Student: The target is a CBM20 domain-containing protein from Gammaproteobacteria, with this sequence: MPASGRRAGSVVTVIVAKYDVGFGNSLYIRGEGAGLSWDTSVLMKNVENDVWVWTTNEMTEGMVSFKFLINDSTEHWSSGDNLSASAGETTTVSPSF

The starting antibody Fv, numbered sequentially along each chain, is: VH: QVQLVQSGGGVVQPGRSLKLSCLASGYDFGITVTNWVKQRPGRGLEWIGRILQVLDTIHYNQDFKDRFTISRDKSKNTLYLQMNSLRPEDTAVYYCARSEKGTIADWGQGTLVTVSS VL: DIQMTQSPSTLSASVGDRVTITCKASENIGGYLSWYQQKPGKAPKLLIYGASSLQTGVPSRFSGSGSGTDFTLTISSLQPDDFATYYCGQYYGYPRTFGQGTKVEVK

Backbone model:
């Protein structure tokens, strides 16, 4: 059920992390909802030095709960409580580690 | 496969305006970064600015900010460079180019703009 | 603005030569440096990103090294296809800036 009658495969839900993980490092996301898992990370797409993006078109409603990891290392979780993002929206965060 | 197909160039008189187009295809249009780069004949490369498409935010080189505007049409997967008050020194090849991992990676074929008095 | 200075401006070489081009940044840019090749009438082509990472499809005779302010592009054994102009470009800061170019031409 596309949110606005858009073509199949349109970007629906977007999470943007603003954080420079340092040269040669990568940012990963874990969570619950839209196929995310607290046990298995997804590599985020690096679009600028300090901008990382994850997208899904598998949500029509509800929220995802998430946090970030540097280099898929369980010793390098983002600090603070779990974050959330609503279906169909772009959520931008600036995580700390 | 990433493609950036440019159009809209030509010969114009000084003081006129011109709008260049850059048609993107291959995936990721909504979440990528696209740059505009100027190259005068026999000279090096000069960055004009970029659009961070996921947030629709633009960063300009200050040398161009007052006469050039970057924009896009999401429904057409097209980026634009609006060039106003053109001068002979604006005669150049203009490239649109997609960033990957922060660096400029995929370049369009270039569009020649000639400003003749 | 971060200024990028290449040397030499022009380099004459023969097929089989080892070619070295340098690029100096006016401030520490870490490893945020790319190298580009451009032939007349063509768009630049990315060769190396992150100072030393080879772009997909680029021959292994190209290599990059350096960090901070001093960077080097090396062509281990020059081929006929390698006569071109080379640019370094930094993506550490804004505005993005490029070196003035190094033309590699036949001796």
């Amino acid at each position: 059920m596309p949110a606005s009658g858009r073509r199949a495969g349109s970007v629906v839900t977007v999470i943007v992390a603003k954080y420079d993980v340092g040269f040669g490092n990568s940012l990963y996301i874990r969570g619950e909802g839209a196929g995310l898992s607290w046990d298995t990370s997804v590599l985020m797409k690096n679009v600028e030095n300090d901008v990382w993006v994850w997208t899904t078109n598998e949500m029509t409603e509800g929220m995802v709960s998430f946090k970030f990891l540097i280099n898929d290392s369980t010793e390098h979780w983002s600090s603070g409580d779990n974050l959330s993002a609503s279906a169909g929206e772009t959520t931008t965060v600036s995580p700390s580690f | 496969q990433v493609q950036l197909v440019q159009s809209g160039g030509g010969v114009v008189q000084p003081g006129r305006s011109l709008k260049l187009s850059c048609l993107a295809s291959g995936y990721d249009f909504g979440i990528t970064v696209t740059n505009w780069v100027k190259q005068r004949p026999g000279r090096g490369l000069e960055w004009i600015g970029r659009i961070l498409q996921v947030l629709d935010t633009i960063h300009y080189n200050q040398d161009f900010k007052d006469r050039f505007t970057i924009s896009r049409d999401k429904s057409k997967n097209t980026l634009y460079l609006q060039m106003n008050s053109l001068r002979p020194e604006d005669t150049a090849v203009y490239y649109c180019a997609r960033s990957e991992k922060g660096t400029i990676a995929d370049w369009g074929q270039g569009t020649l703009v000639t400003v003749s008095s | 603005d971060i200024q990028m200075t290449q040397s030499p401006s022009t380099l004459s070489a023969s097929v089989g030569d080892r070619v070295t081009i340098t690029c100096k940044a006016s401030e520490n840019i870490g490893g945020y440096l790319s190298w580009y090749q451009q032939k007349p009438g063509k768009a630049p082509k990315l060769l190396i990103y992150g100072a030393s990472s080879l772009q997909t499809g680029v021959p292994s005779r190209f290599s990059g090294s350096g960090s901070g302010t001093d960077f080097t592009l090396t062509i281990s054994s020059l081929q006929p296809d390698d006569f071109a102009t080379y640019y370094c470009g930094q993506y550490y800061g804004y505005p993005r800036t490029f070196g003035q170019g190094t033309k590699v031409e036949v001796k």

Tutor: Every structure and binding outcome here comes from computation rather than experiment.

Student: Is binding lost with L to G at VH position 55 and K to T at VH position 101?

Tutor: Yes, predicted binding declines sharply. In the parent sequence, VH L55 grazes target V16, K18, T90 and T92, and VH K101 shares a backbone hydrogen bond with target N46. The mutant cannot be placed reliably on the target, and neither replacement can be blamed alone.

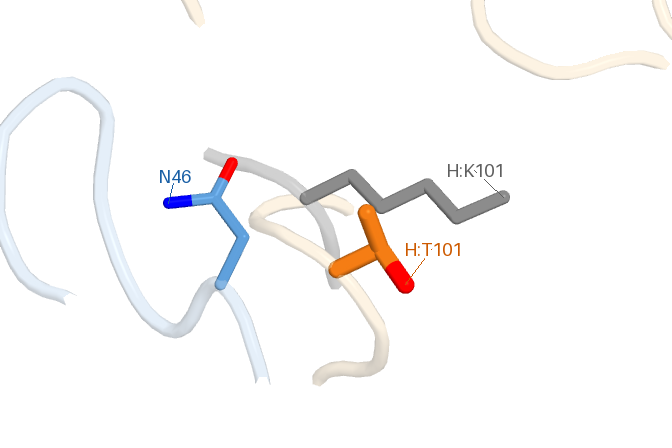
K to T at VH position 101 beside target N46, with the old side chain gray, the new one orange and the target blue. The close-ups each come from a single predicted structure, whose polar contacts are dashed; the text follows the consensus of the predictions, so the two can differ.

Student: Is binding preserved with Y to K at VL position 92?

Tutor: Yes, essentially preserved in the prediction, and the parent sequence stays. Tyrosine only brushes target N49, while lysine hydrogen-bonds to it through the backbone, suggesting the side chain matters little.

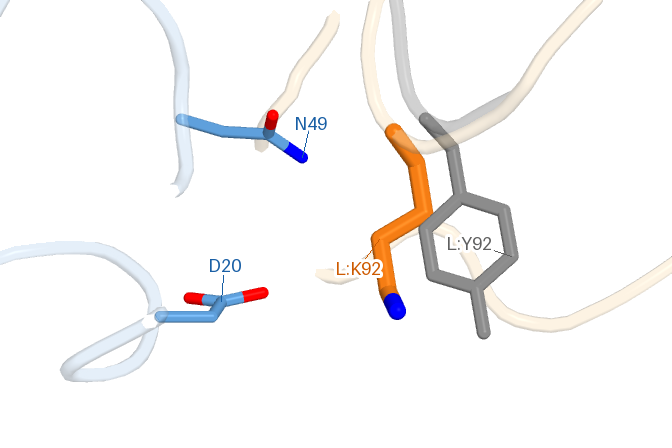
Y to K at VL position 92, with target D20 and N49.

Student: Does Y to F at VL position 32 undermine what the parent sequence does well?

Tutor: Yes, it undermines predicted binding. The ring still rests against target F23 and N49, but the hydrogen bond to target D20 disappears with the hydroxyl, which probably explains the loss.

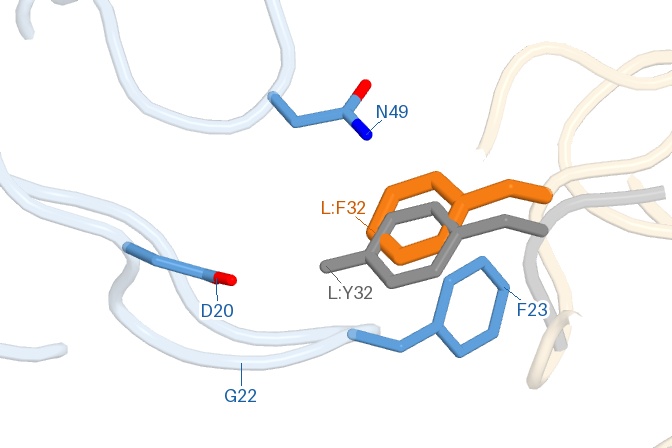
Y to F at VL position 32, with target D20, G22, F23 and N49.

Student: Is Y to G at VL position 94 bad news for binding?

Tutor: Yes, the prediction is bad news. The hydrogen bond to target E48 goes, and VH I31 and L52 lose contact with target V53 and V51. New contacts with E48, including a salt bridge from VL R96, apparently cannot make up for removing the large side chain.

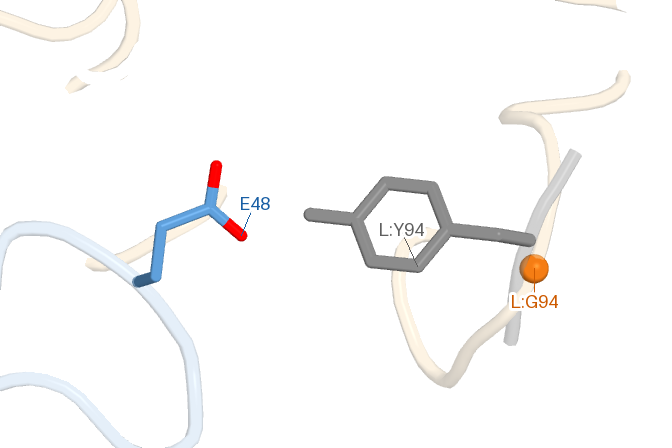
Y to G at VL position 94, with target E48.

Student: Assume K to G at VH position 101 is introduced. Is binding predicted to drop?

Tutor: No, it's predicted to rise, and this mutant becomes the parent sequence. The backbone hydrogen bond with target N46 survives, and VL R96 gains a hydrogen bond to target N49, though some packing against target E48 and N49 goes. Glycine's flexibility may let the loop settle more comfortably.

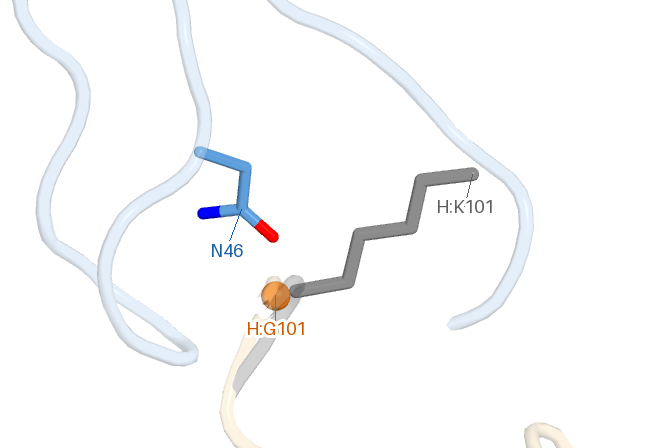
K to G at VH position 101, with target N46.

Student: Is binding lost with T to S at VH position 34?

Tutor: No, predicted binding is preserved, and threonine stays. Neither residue steadily touches the target, and the contacts gained and lost elsewhere seem to balance.

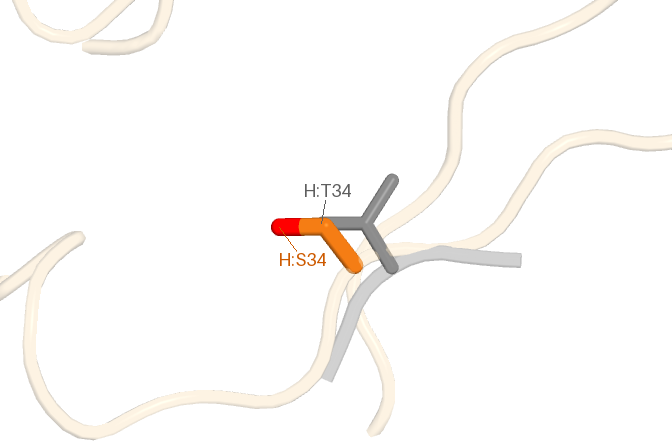
T to S at VH position 34, with no target residue close enough to show.

Student: Is binding preserved in the mutant with T to E at VH position 57?

Tutor: Preserved and improved, the prediction says, so it joins the parent sequence. Threonine has no stable contact, whereas the longer, negatively charged glutamate reaches target K18. That salt bridge is the likely source of the gain.

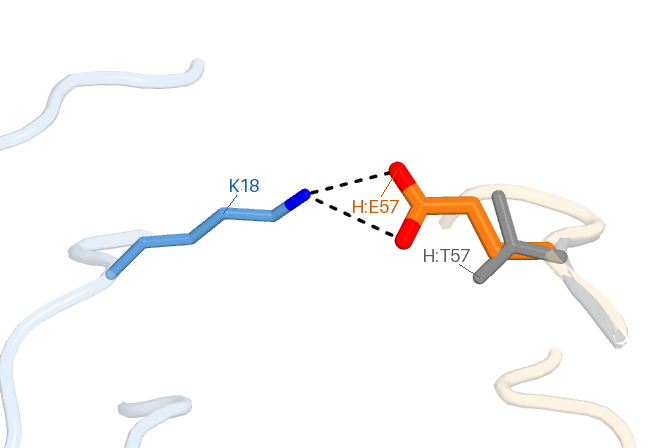
T to E at VH position 57, with target K18.

Student: Do E to G at VH position 57 and G to L at VL position 50 undermine the parent sequence?

Tutor: Yes, they severely undermine predicted binding. The salt bridge to target K18 vanishes. Leucine presses against target F23, which glycine only skims, but VL Y32 loses its packing and hydrogen bond there. Leucine may be crowding out the tyrosine, though the replacements' effects cannot be separated.

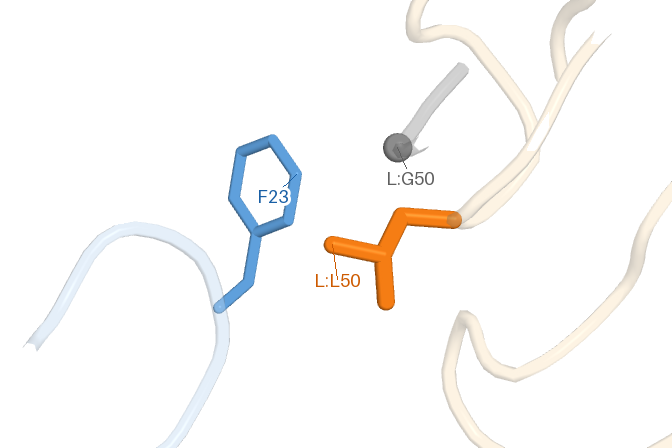
G to L at VL position 50, with target F23.

Student: Are G to S at VL position 30 and Y to F at VL position 94 bad news?

Tutor: No, they're good news for predicted binding, and both enter the parent sequence. Serine adds a faint touch on target F23. Phenylalanine keeps the ring but trades the hydrogen bond to target E48 for a glancing contact. These contacts don't clearly explain the gain, and neither replacement earns sole credit.

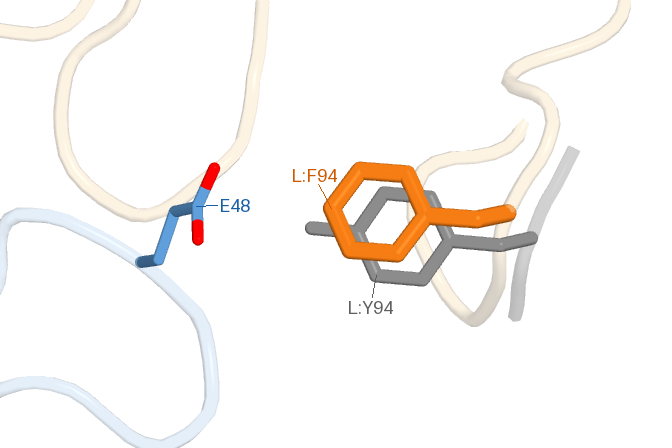
Y to F at VL position 94, with target E48.

Student: Assume F to R at VL position 94. Is binding predicted to drop?

Tutor: Yes, it's predicted to drop. Despite its opposite charge, arginine forms no lasting contact with target E48, which phenylalanine at least brushes. VH packing also shifts from target V16 and V51 toward K18 and V53. The aromatic ring may help hold its neighbors in place.

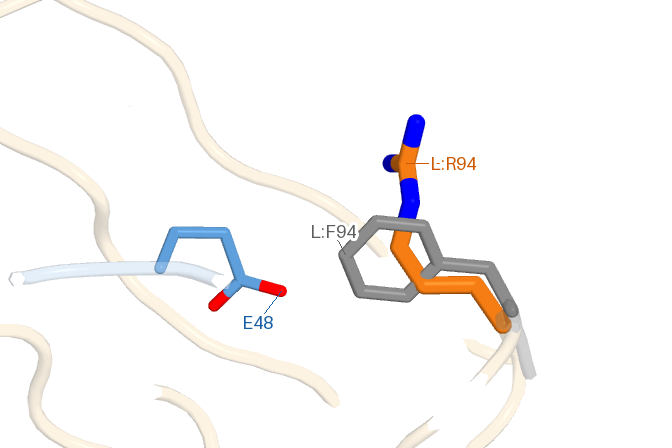
F to R at VL position 94, with target E48.

Student: Is binding lost with Y to W at VH position 27 and G to R at VH position 102?

Tutor: Yes, modelled binding declines. Position 27 has no steady target contact either way. Glycine 102 lies lightly against target V47, E48 and N49, while arginine forms a salt bridge with target D20, packs against N46, E48 and N49, and hydrogen-bonds to N49. However, VL Y32 and Y91 lose their hold on N49. Arginine may displace better partners, or tryptophan may disturb its own loop.

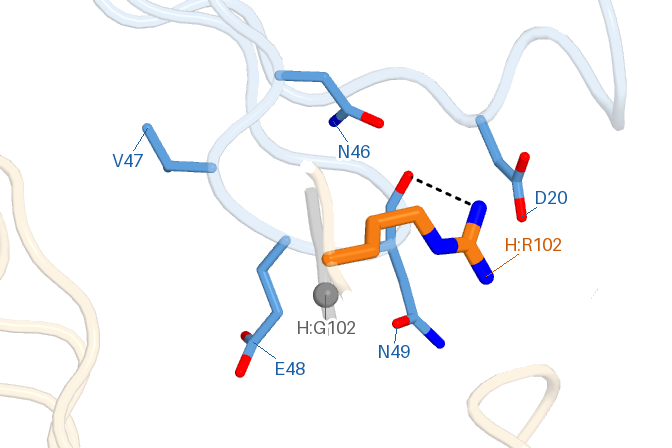
G to R at VH position 102, with target D20, N46, V47, E48 and N49.

Student: Is binding preserved with S to T at VL position 52?

Tutor: Yes, it's predicted to be essentially preserved, and serine stays. Neither residue engages the target, so the extra methyl group probably has little to affect.

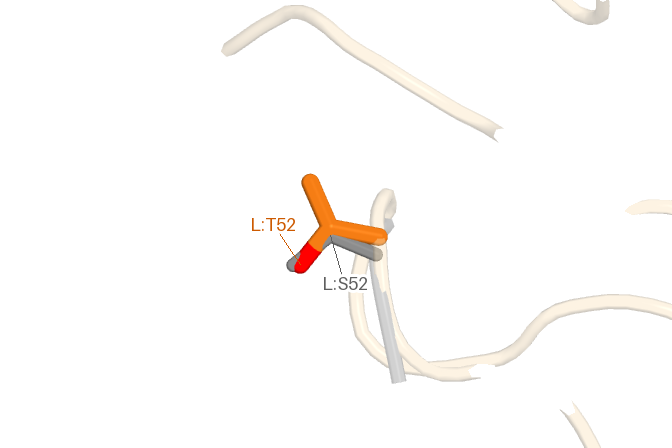
S to T at VL position 52, with no target residue close enough to show.

Student: Do E to T at VH position 57 and F to Y at VL position 94 undermine the parent sequence?

Tutor: Yes, they undermine computed binding. Tyrosine regains its hydrogen bond to target E48, but threonine gives up the salt bridge to target K18. The earlier gain from glutamate alone suggests that this loss contributes.

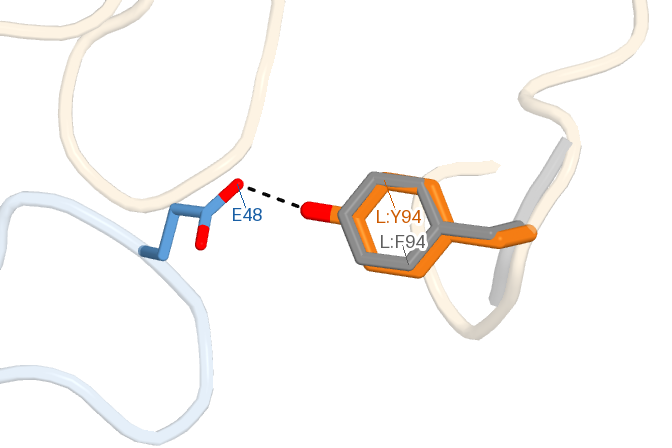
F to Y at VL position 94, with target E48.

Student: Are L to F at VH position 52 and F to A at VL position 94 bad news?

Tutor: Yes, very bad news for predicted binding. The larger residue at VH 52 keeps contact with target V51 and adds E48, but alanine no longer reaches E48, and VH V54 and L55 come away from target V16. Added bulk, the missing VL ring or both could be responsible.

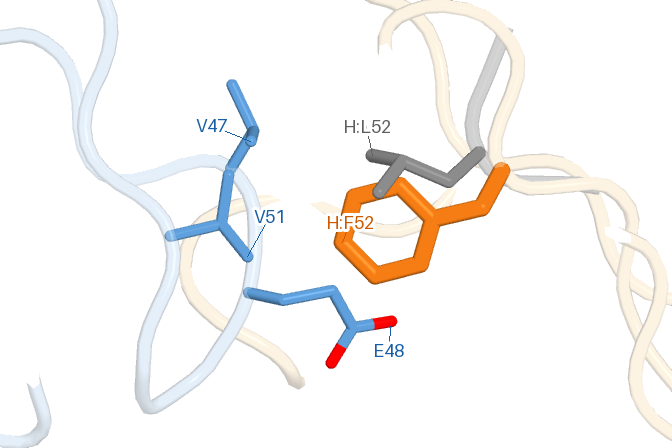
L to F at VH position 52, with target V47, E48 and V51.

Student: Assume Q to N at VH position 53. Is binding predicted to drop?

Tutor: No, it's predicted to stay level, so glutamine remains. Neither amide holds a contact with the target, and new packing of VH L55 against target T92 brings no evident benefit.

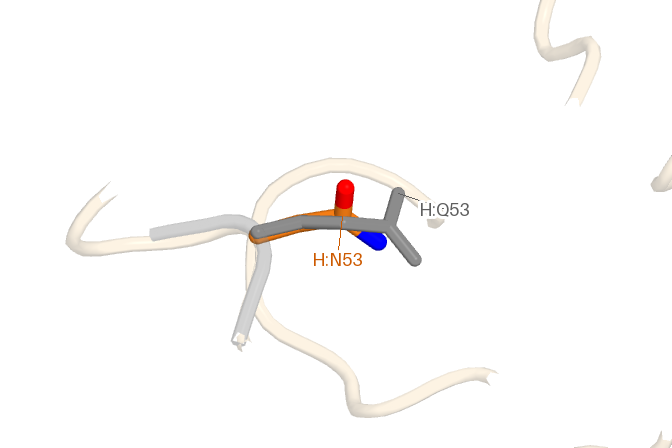
Q to N at VH position 53, with no target residue close enough to show.

Student: Which design comes out best overall?

Tutor: The one carrying T to E at VH position 57, K to G at VH position 101, G to S at VL position 30 and Y to F at VL position 94. It is predicted to bind far better than the start, with a confidently modelled interface: VH: QVQLVQSGGGVVQPGRSLKLSCLASGYDFGITVTNWVKQRPGRGLEWIGRILQVLDEIHYNQDFKDRFTISRDKSKNTLYLQMNSLRPEDTAVYYCARSEGGTIADWGQGTLVTVSS VL: DIQMTQSPSTLSASVGDRVTITCKASENISGYLSWYQQKPGKAPKLLIYGASSLQTGVPSRFSGSGSGTDFTLTISSLQPDDFATYYCGQYYGFPRTFGQGTKVEVK

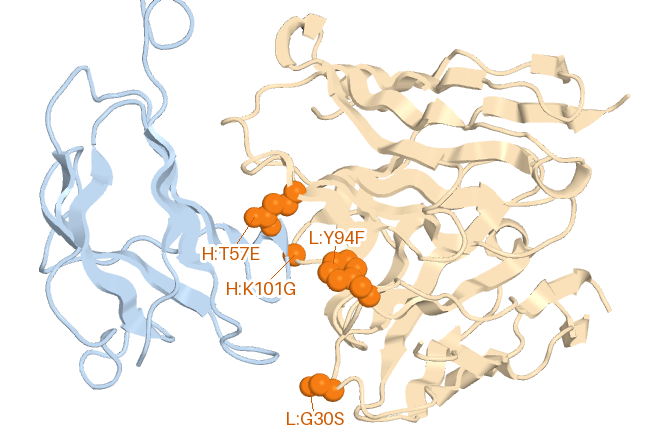
The final complex, with the target pale blue, the binder pale orange and side chains that differ from the start as orange spheres.

Student: What does this target want from a binder?

Tutor: The predictions favor complementary charges, with VH E57 facing target K18 and VH R50 facing target E48. Hydrophobic VH I31, L52, V54 and L55 cover the target's strands at V16, V51, V53 and T55. VL 32 does better as tyrosine, whose ring meets target F23 and N49 and which, in the final design, hydrogen-bonds to the F23 backbone. Backbone hydrogen bonds join VH G101 to target N46, and VL Y91 and Y92 to target N49.

The predictions also favor glycine at VH 101 and an aromatic ring at VL 94. They argue against removing that ring, the VH 57 charge or the VL 32 hydroxyl. More tentatively, since these replacements come paired with others, they discourage glycine at VH 55 and extra bulk at VH 52, VH 102 or VL 50, even where it creates new contacts.